Biochemist: The target is an endoribonuclease L-PSP family protein from Gammaproteobacteria: MTIKRIHPSERFCEISIYNGIAYFAGQVPEETLEKNAYEQTKEVLSLIDKLLAEIGSHKGNILNAQIFLADMQDYAQLNQAWDEWVDRSNPPSRATVEAKLAVPEWKVEIVITAAV

The starting design is a 90-residue minibinder: GIEEYTVNLANVKKFAKGLSPEEKKKAKKAIEKVIKKADLIDVTAETAVRIMMREAREAKAAGDPEKAKTQSLYLRNKDGKLVKVTGRLN

The predicted pose of the binder on its target:
Amino acid sequence: MTIKRIHPSERFCEISIYNGIAYFAGQVPEETLEKNAYEQTKEVLSLIDKLLAEIGSHKGNILNAQIFLADMQDYAQLNQAWDEWVDRSNPPSRATVEAKLAVPEWKVEIVITAAV
Amino acid sequence: GIEEYTVNLANVKKFAKGLSPEEKKKAKKAIEKVIKKADLIDVTAETAVRIMMREAREAKAAGDPEKAKTQSLYLRNKDGKLVKVTGRLN
């Protein structure tokens, strides 16, 4: 079996695929850096949808979502965007924790695994 | 080895903000020209720009502004060969 690596840069790739499972780099906002956690989460979830489509998968195939919030007070805003987006017939397992993120403007980072 | 292309991607002065619509359009067009010239597959200009900007922001936040000035991806052409595409963020 071989590992497929999607969009590698000098330091890491966007998606690694092995044995039918895709492991994603953490997804972070790009265009909503000045916006609240609700808007940043909506952007991050849309980026996840686009990357899933690029590998022939979809959000119903997400296995696990690890969510990092810069500030846990944003939990309700995270869930507002999540609840509007999630596949209610096929929700992933999920964990949400507080963590200092690499870029100060990032209020949310989401790491997923998905079936492909 | 590897075939290489370098483009001026954006002039980023405010890493706390996303690219303006005009900056994003110019960055996408620059990458689209490379995609066509090098026959790159399985990537959009939008995705390439987004990845390069994310990695530049990470380098800036880590206190390495020189690394933030250029970002490279290895993209595949239609012959299956990797092509290094570097975006400059002056």
């Amino acid at each position: 079996m071989t590992i497929k690596r999607i969009h590698p840069s000098e330091r890491f790739c966007e998606i690694s695929i092995y044995n039918g499972i895709a492991y994603f780099a953490g997804q972070v906002p790009e265009e909503t850096l000045e916006k609240n956690a609700y808007e940043q989460t909506k952007e991050v979830l849309s980026l996840i949808d686009k990357l899933l489509a690029e590998i022939g998968s979809h959000k119903g195939n997400i296995l696990n979502a690890q969510i990092f919030l810069a500030d846990m007070q944003d939990y309700a805003q995270l869930n507002q965007a999540w609840d509007e987006w999630v596949d209610r017939s096929n929700p992933p397992s999920r964990a949400t924790v507080e963590a200092k993120l690499a870029v100060p403007e990032w209020k949310v980072e989401i790491v997923i695994t998905a079936a492909v | 080895g590897i075939e290489e292309y370098t483009v001026n991607l954006a002039n980023v002065k405010k890493f706390a903000k996303g690219l303006s619509p005009e900056e994003k359009k110019k960055a996408k067009k620059a990458i689209e020209k490379v995609i066509k010239k090098a026959d790159l597959i399985d990537v959009t200009a939008e995705t390439a720009v987004r990845i390069m900007m994310r990695e530049a922001r990470e380098a800036k936040a880590a206190g390495d502004p020189e690394k933030a000035k250029t970002q490279s991806l290895y993209l595949r052409n239609k012959d299956g060969k990797l092509v290094k595409v570097t975006g400059r963020l002056n």

What does the site look like?

Structural biologist: The target offers a loop from His7 to Phe12, Glu14 on a strand, an acidic loop around Glu30, a helix bearing Leu47, Lys50 and Glu54, and a hydrophobic patch at Val103 and Trp106. All structures and binding changes here are computed predictions, not laboratory measurements.

Biochemist: Take the mutant T44H/R50I/E55G. Binder Thr44 has no stable contact, Arg50 touches target Glu14, Gln27 and Leu47, and Glu55 touches target Ser9 and Phe12. Which way does binding move?

Structural biologist: Predicted binding improves, making this the running best, on which later mutants build. His44 hydrogen-bonds to target His7 and Glu54, Ile50 keeps only the Leu47 contact, and Gly55 makes no lasting contact. Binder Asp42 also engages target Lys4, Ile6 and His7. These additions may outweigh the lost polar contacts, though no replacement is isolated.

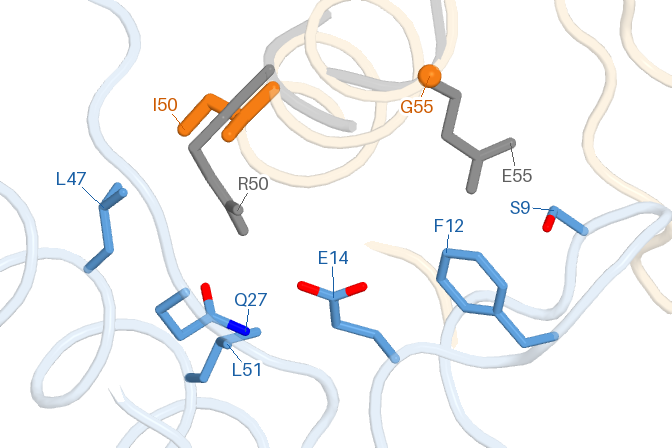
R50I and E55G near target Ser9, Phe12, Glu14, Gln27 and Leu47, with old side chains gray, new ones orange and target residues blue. Each close-up shows one of several predicted models, with close polar atoms joined by dashes; the description keeps to bonds found in a majority of the models.

Biochemist: Binder Arg57 pairs with target Glu30 and rests on Leu33, while Tyr74, on the binder's second strand, lies along target Pro8, Ser9 and Glu10. If we make R57K/Y74R, do we lose affinity?

Structural biologist: Yes, predicted affinity falls sharply. Lys57 keeps both partners, and Arg74 gives up Ser9 but gains a salt bridge to Glu10. The contacts don't explain so large a loss.

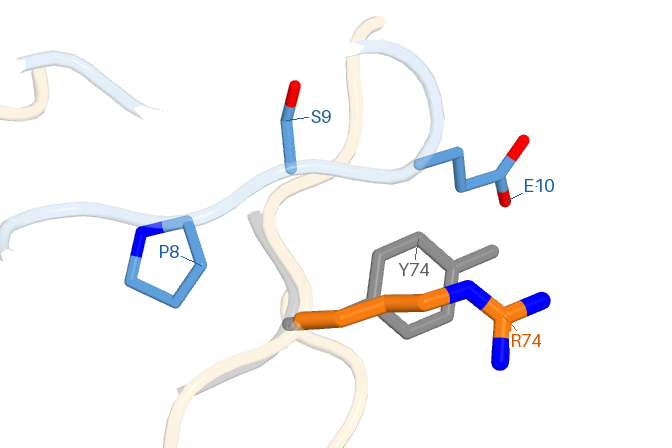
Y74R beside target Pro8, Ser9 and Glu10.

Biochemist: S72I/Y74K changes that tyrosine again, along with binder Ser72, which grazes target Ser9 and Glu10. Is it likely to hurt?

Structural biologist: No, the interaction is predicted to stay about the same, so the running best stands. Both new residues lie against Glu10, and Lys74 keeps the backbone hydrogen bond to target Pro8. Ile72 might offset the lost ring.

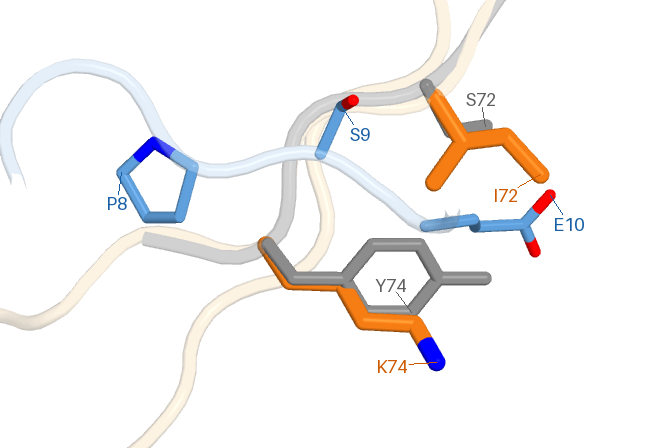
S72I and Y74K beside target Pro8, Ser9 and Glu10.

Biochemist: What's the likely effect of V12L/L19T? Both are binder loop positions: Val12 has no regular partner, and Leu19 only brushes target Glu30.

Structural biologist: A predicted gain in binding, and both replacements are carried forward. Leu12 still has no regular partner, but Thr19 hydrogen-bonds to Glu30 through backbone and side chain, although binder Asp42 loses its recent contacts. A small hydroxyl-bearing residue plausibly suits this acidic loop better than leucine.

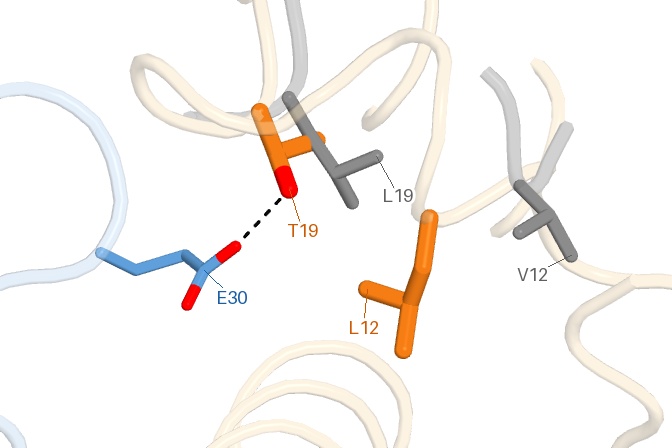
V12L and L19T, with target Glu30.

Biochemist: On the binder's second helix, Glu46 forms a salt bridge with target Lys50, and Ala48 skims target His7. In the model, does E46M/A48V tighten or loosen the complex?

Structural biologist: It loosens the modelled complex considerably. Met46 hardly reaches target Glu31, Val48 has no steady partner, and binder Thr19 loses its backbone pairing with target Glu30. Removing the salt bridge is a likely contributor.

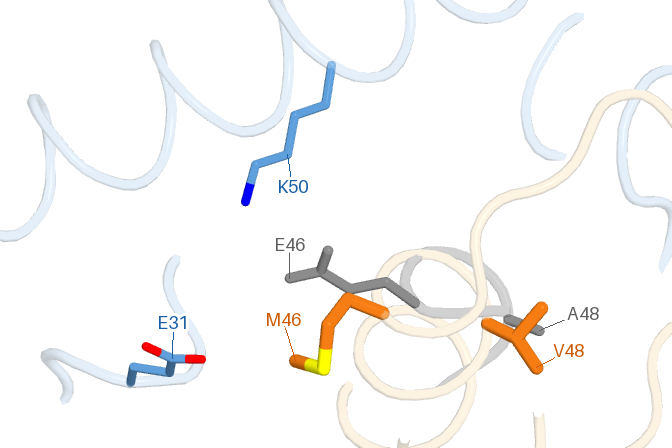
E46M and A48V, with target Glu31 and Lys50.

Biochemist: E46I/R54L replaces binder Glu46 again, plus Arg54, which pairs with target Glu14 and lies against Val28 and Trp106. How well does this mutant bind?

Structural biologist: Far less well, by prediction, with no reliable bound arrangement. Neither hydrophobic replacement can form a salt bridge, which may leave two target charges without partners.

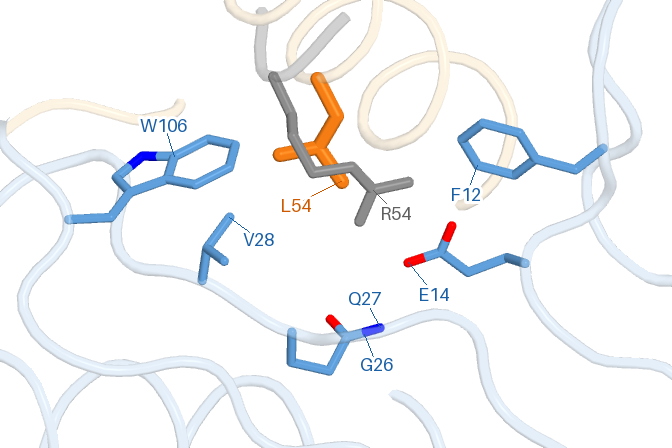
R54L laid onto the earlier design's pose, near target Glu14, Val28 and Trp106.

Biochemist: Binder His44 touches target His7 and Glu54, Arg57 meets target Glu30 and Leu33, and Glu58 rests on target Trp106. For H44S/R57Y/E58Y, which direction does binding take?

Structural biologist: Predicted binding deteriorates greatly. Ser44 hydrogen-bonds to Glu54 but lets go of His7, Tyr57 retains only Leu33, and Tyr58 covers target Ala102 and Trp106. The extra packing probably cannot repay the lost His7 hydrogen bond and Arg57 salt bridge.

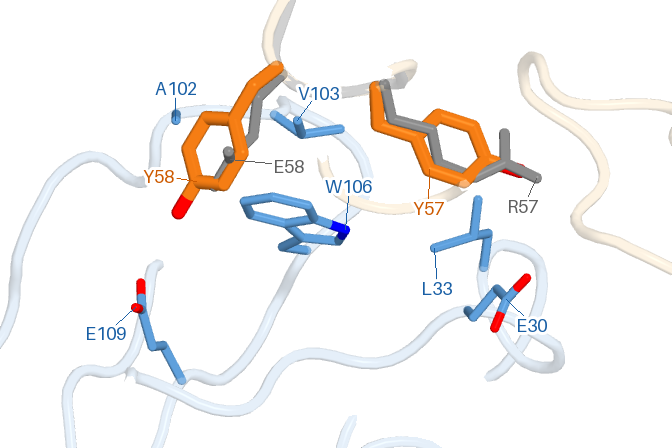
R57Y and E58Y near target Glu30, Leu33, Ala102 and Trp106.

Biochemist: G18I/T47K/R54L again removes Arg54, the partner of target Glu14. Binder Gly18 skirts target Glu30, Glu31 and Leu33, while Thr47 touches target His7 and hydrogen-bonds to Glu54. Do we lose affinity?

Structural biologist: Yes, predicted affinity drops steeply, and the binder cannot be placed with confidence. The recurrence of R54L makes it a suspect, but either companion could also be responsible.

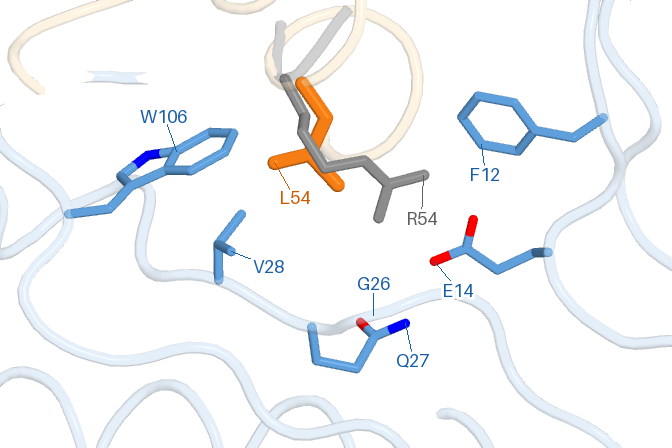
R54L overlaid on the earlier design's pose, beside target Glu14, Gly26, Val28 and Trp106.

Biochemist: G18Y/D42F puts rings into two binder loops, where Gly18 borders the target's acidic loop and Asp42 just reaches target Lys4 and His7. Would that harm the interaction?

Structural biologist: Yes, it is expected to hurt badly, and no convincing complex emerges. The rings may be too bulky, or the loop may need glycine's flexibility.

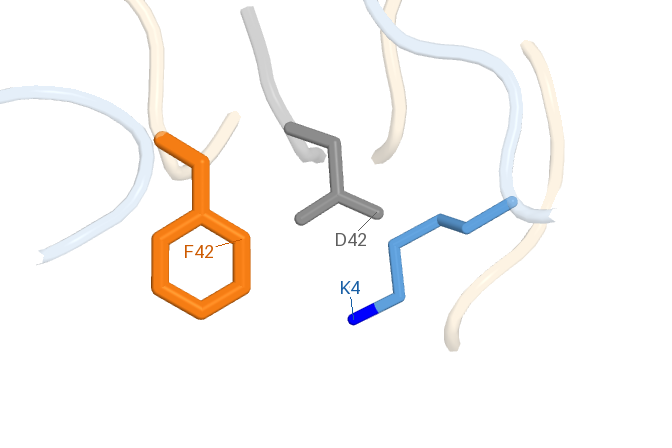
D42F near target Lys4.

Biochemist: Binder Thr19 hydrogen-bonds to target Glu30, and Ile51, on the second helix, sits against target His7 and Glu14. What should T19A/I51A do?

Structural biologist: The prediction is a loss in binding. Ala19 keeps packing and a backbone hydrogen bond with Glu30 but lacks the hydroxyl, while Ala51 scarcely reaches Glu14. Either shortened side chain could account for it.

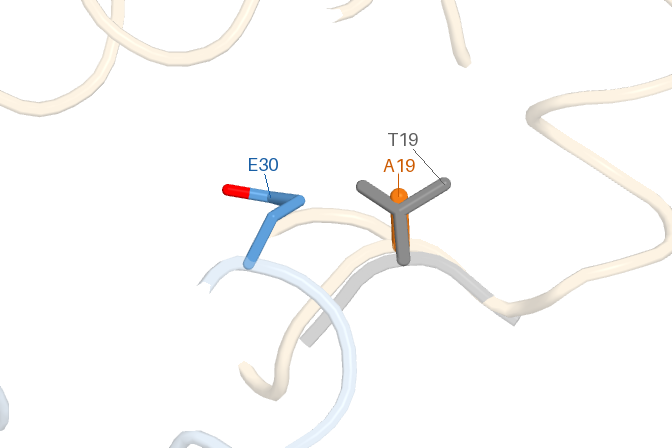
T19A beside target Glu30.

Biochemist: Binder Lys17 lies against target Glu34, Gly18 flanks the same target loop, and Glu58 meets target Trp106. Does K17R/G18A/E58S tighten or loosen the complex?

Structural biologist: The modelled complex is much looser, too uncertain to read contacts from. Serine may be too short to cover Trp106, or even alanine may strain the loop at position 18.

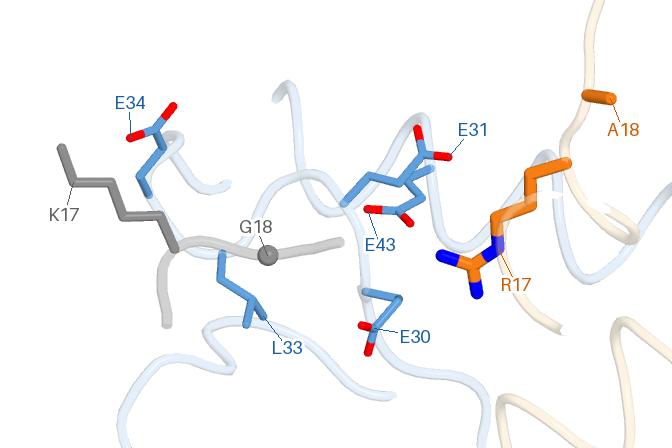
K17R and G18A laid onto the earlier design's pose, near target Glu30, Glu31, Leu33 and Glu34.

Biochemist: Binder Asp42 brushes target Lys4 and His7, and Leu75, on the second strand, grazes that histidine too. After D42A/L75N, how well does it bind?

Structural biologist: Much less well than the running best, the model predicts, and without a dependable placement. Such faint contacts don't account for that.

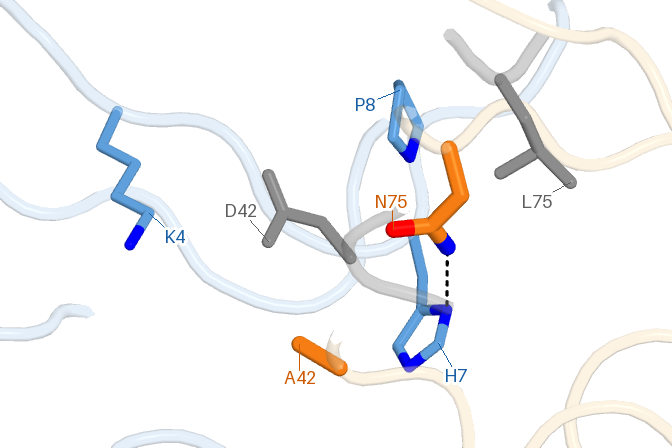
D42A and L75N near target Lys4, His7 and Pro8.

Biochemist: D42Y/A61I changes binder Asp42, beside target Lys4 and His7, and Ala61, which sits on target Val103. Does binding go up or down?

Structural biologist: Predicted binding goes far down, leaving the bound position unresolved. Isoleucine might crowd Val103. Then again, every mutant replacing Asp42 has fared poorly, so its charge or its role in shaping the loop may matter.

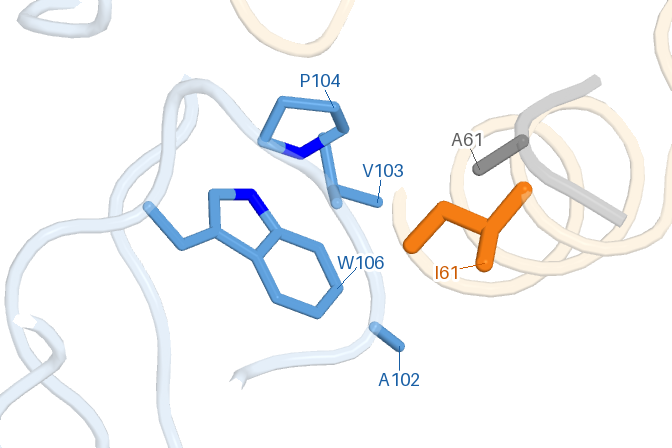
A61I laid onto the earlier design's pose, near target Ala102, Val103, Pro104 and Trp106.

Biochemist: Binder Arg54 and Arg57 form salt bridges with target Glu14 and Glu30, respectively. Does R54K/R57V cost affinity?

Structural biologist: Yes, computed affinity falls heavily, with no trustworthy complex. Valine cannot pair with Glu30, and lysine, though still positive, may not reproduce the fit of arginine's flat end against target Val28 and Trp106.

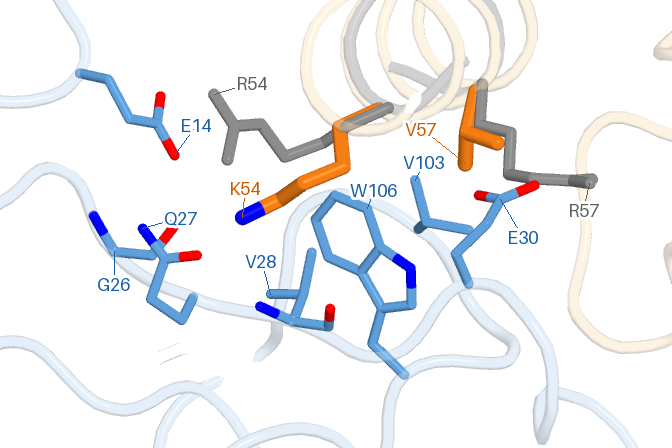
R54K and R57V laid onto the earlier design's pose, near target Glu14, Val28, Glu30 and Trp106.

Biochemist: Binder Gly18 edges the target's acidic loop, Thr47 contacts target His7 and Glu54, and Glu58 leans on target Trp106. Is G18K/T47F/E58F likely to hurt?

Structural biologist: Yes, severely, according to the prediction. Lys18 finds no stable partner, and Phe58 trades Trp106 for target Ala102. Phe47 spreads over target His7, Leu47, Lys50 and Leu51 but loses the Glu54 hydrogen bond. Binder Thr19 also loses its backbone pairing with target Glu30, suggesting that the added bulk disturbs the fit.

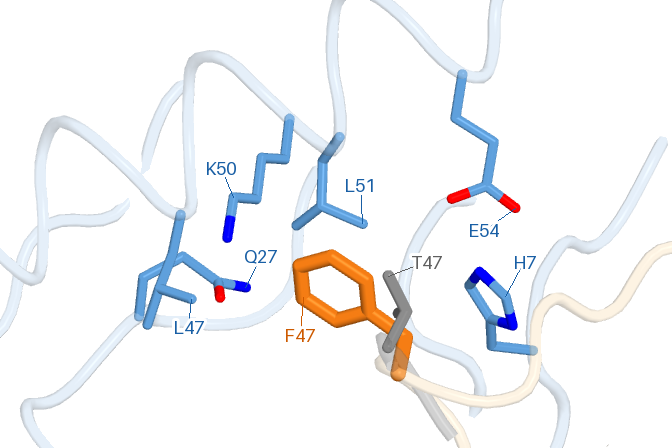
T47F among target His7, Leu47, Lys50, Leu51 and Glu54.

Biochemist: K24V/E58D/K67L spans three binder helices. Lys24 pairs with target Glu31 but is near the like charge of target Lys50, Glu58 touches target Trp106, and Lys67 pairs with target Glu10. What's the likely effect?

Structural biologist: A large predicted loss, with no settled binding arrangement. Giving up two salt bridges and shortening residue 58 probably outweighs any relief from repulsion.

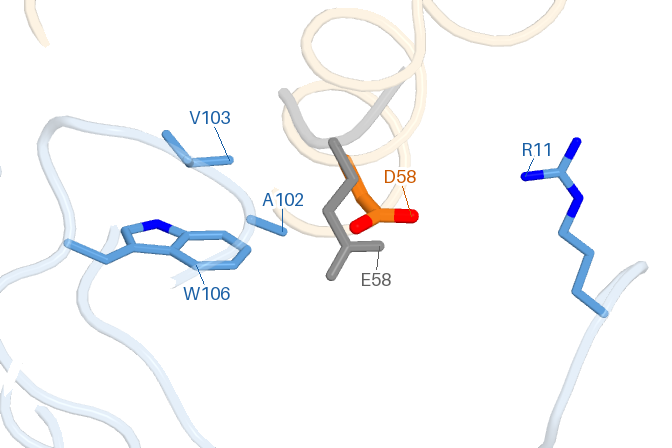
E58D near target Arg11, Ala102, Val103 and Trp106.

Biochemist: At binder loop positions, Ala10 has no consistent target contact and Ala16 skims target Leu33. Does A10P/A16K tighten or loosen the complex?

Structural biologist: It tightens the modelled complex and becomes the running best. Pro10 makes no lasting contact, and Lys16 only brushes target Leu33 and Glu105. Elsewhere, binder Asp42 pairs with target Lys4, Ile50 meets target Glu30, and Arg54 hydrogen-bonds to the backbone of target Gly26. Proline may stiffen the loop and lysine may complement the acidic surface, but their effects cannot be separated.

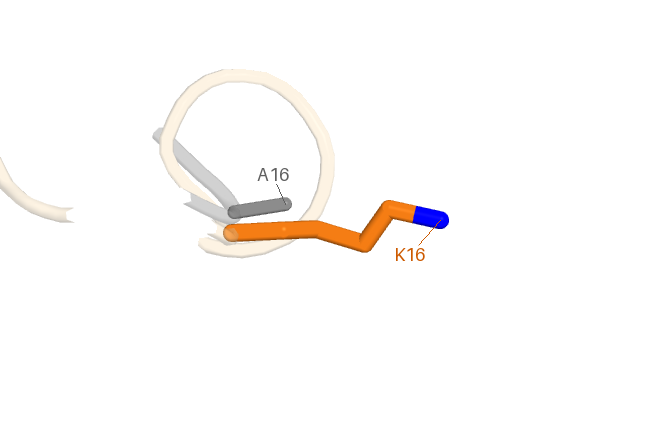
A16K, with no target residue close enough to be drawn.

Biochemist: Which design is best overall?

Structural biologist: That one, predicted to bind far better than the start. It carries A10P/V12L/A16K/L19T/T44H/R50I/E55G: GIEEYTVNLPNLKKFKKGTSPEEKKKAKKAIEKVIKKADLIDVHAETAVIIMMRGAREAKAAGDPEKAKTQSLYLRNKDGKLVKVTGRLN

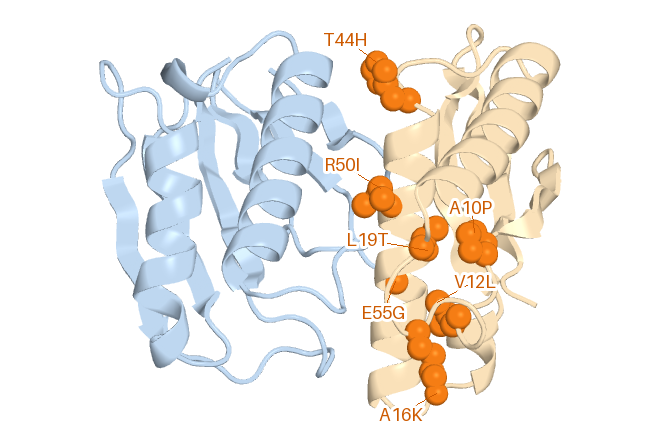
The whole final complex, with the target pale blue, the binder pale orange and side chains that differ from the start as orange spheres.

Biochemist: So what does this target want from a binder?

Structural biologist: The predictions favor a helix with well-placed charges: binder Arg54 against target Glu14, Val28 and Trp106, Arg57 at target Glu30, and Glu46 at target Lys50. That helix also supplies compact packing, with Thr47 and Ile51 on target His7, Ile50 on target Leu47, Glu58 on target Trp106 and Ala61 on target Val103.

Around it, they favor hydrogen bonds from binder Thr19 to target Glu30, from His44 to target His7 and Glu54, and from the backbone of residue 74 to target Pro8, plus lysines facing target Glu31 and Glu10.

They argue against trading salt bridges for hydrophobic side chains, enlarging binder Thr47, or replacing binder Gly18, Asp42 or Glu58. Each caution is an inference, because every mutant combines replacements.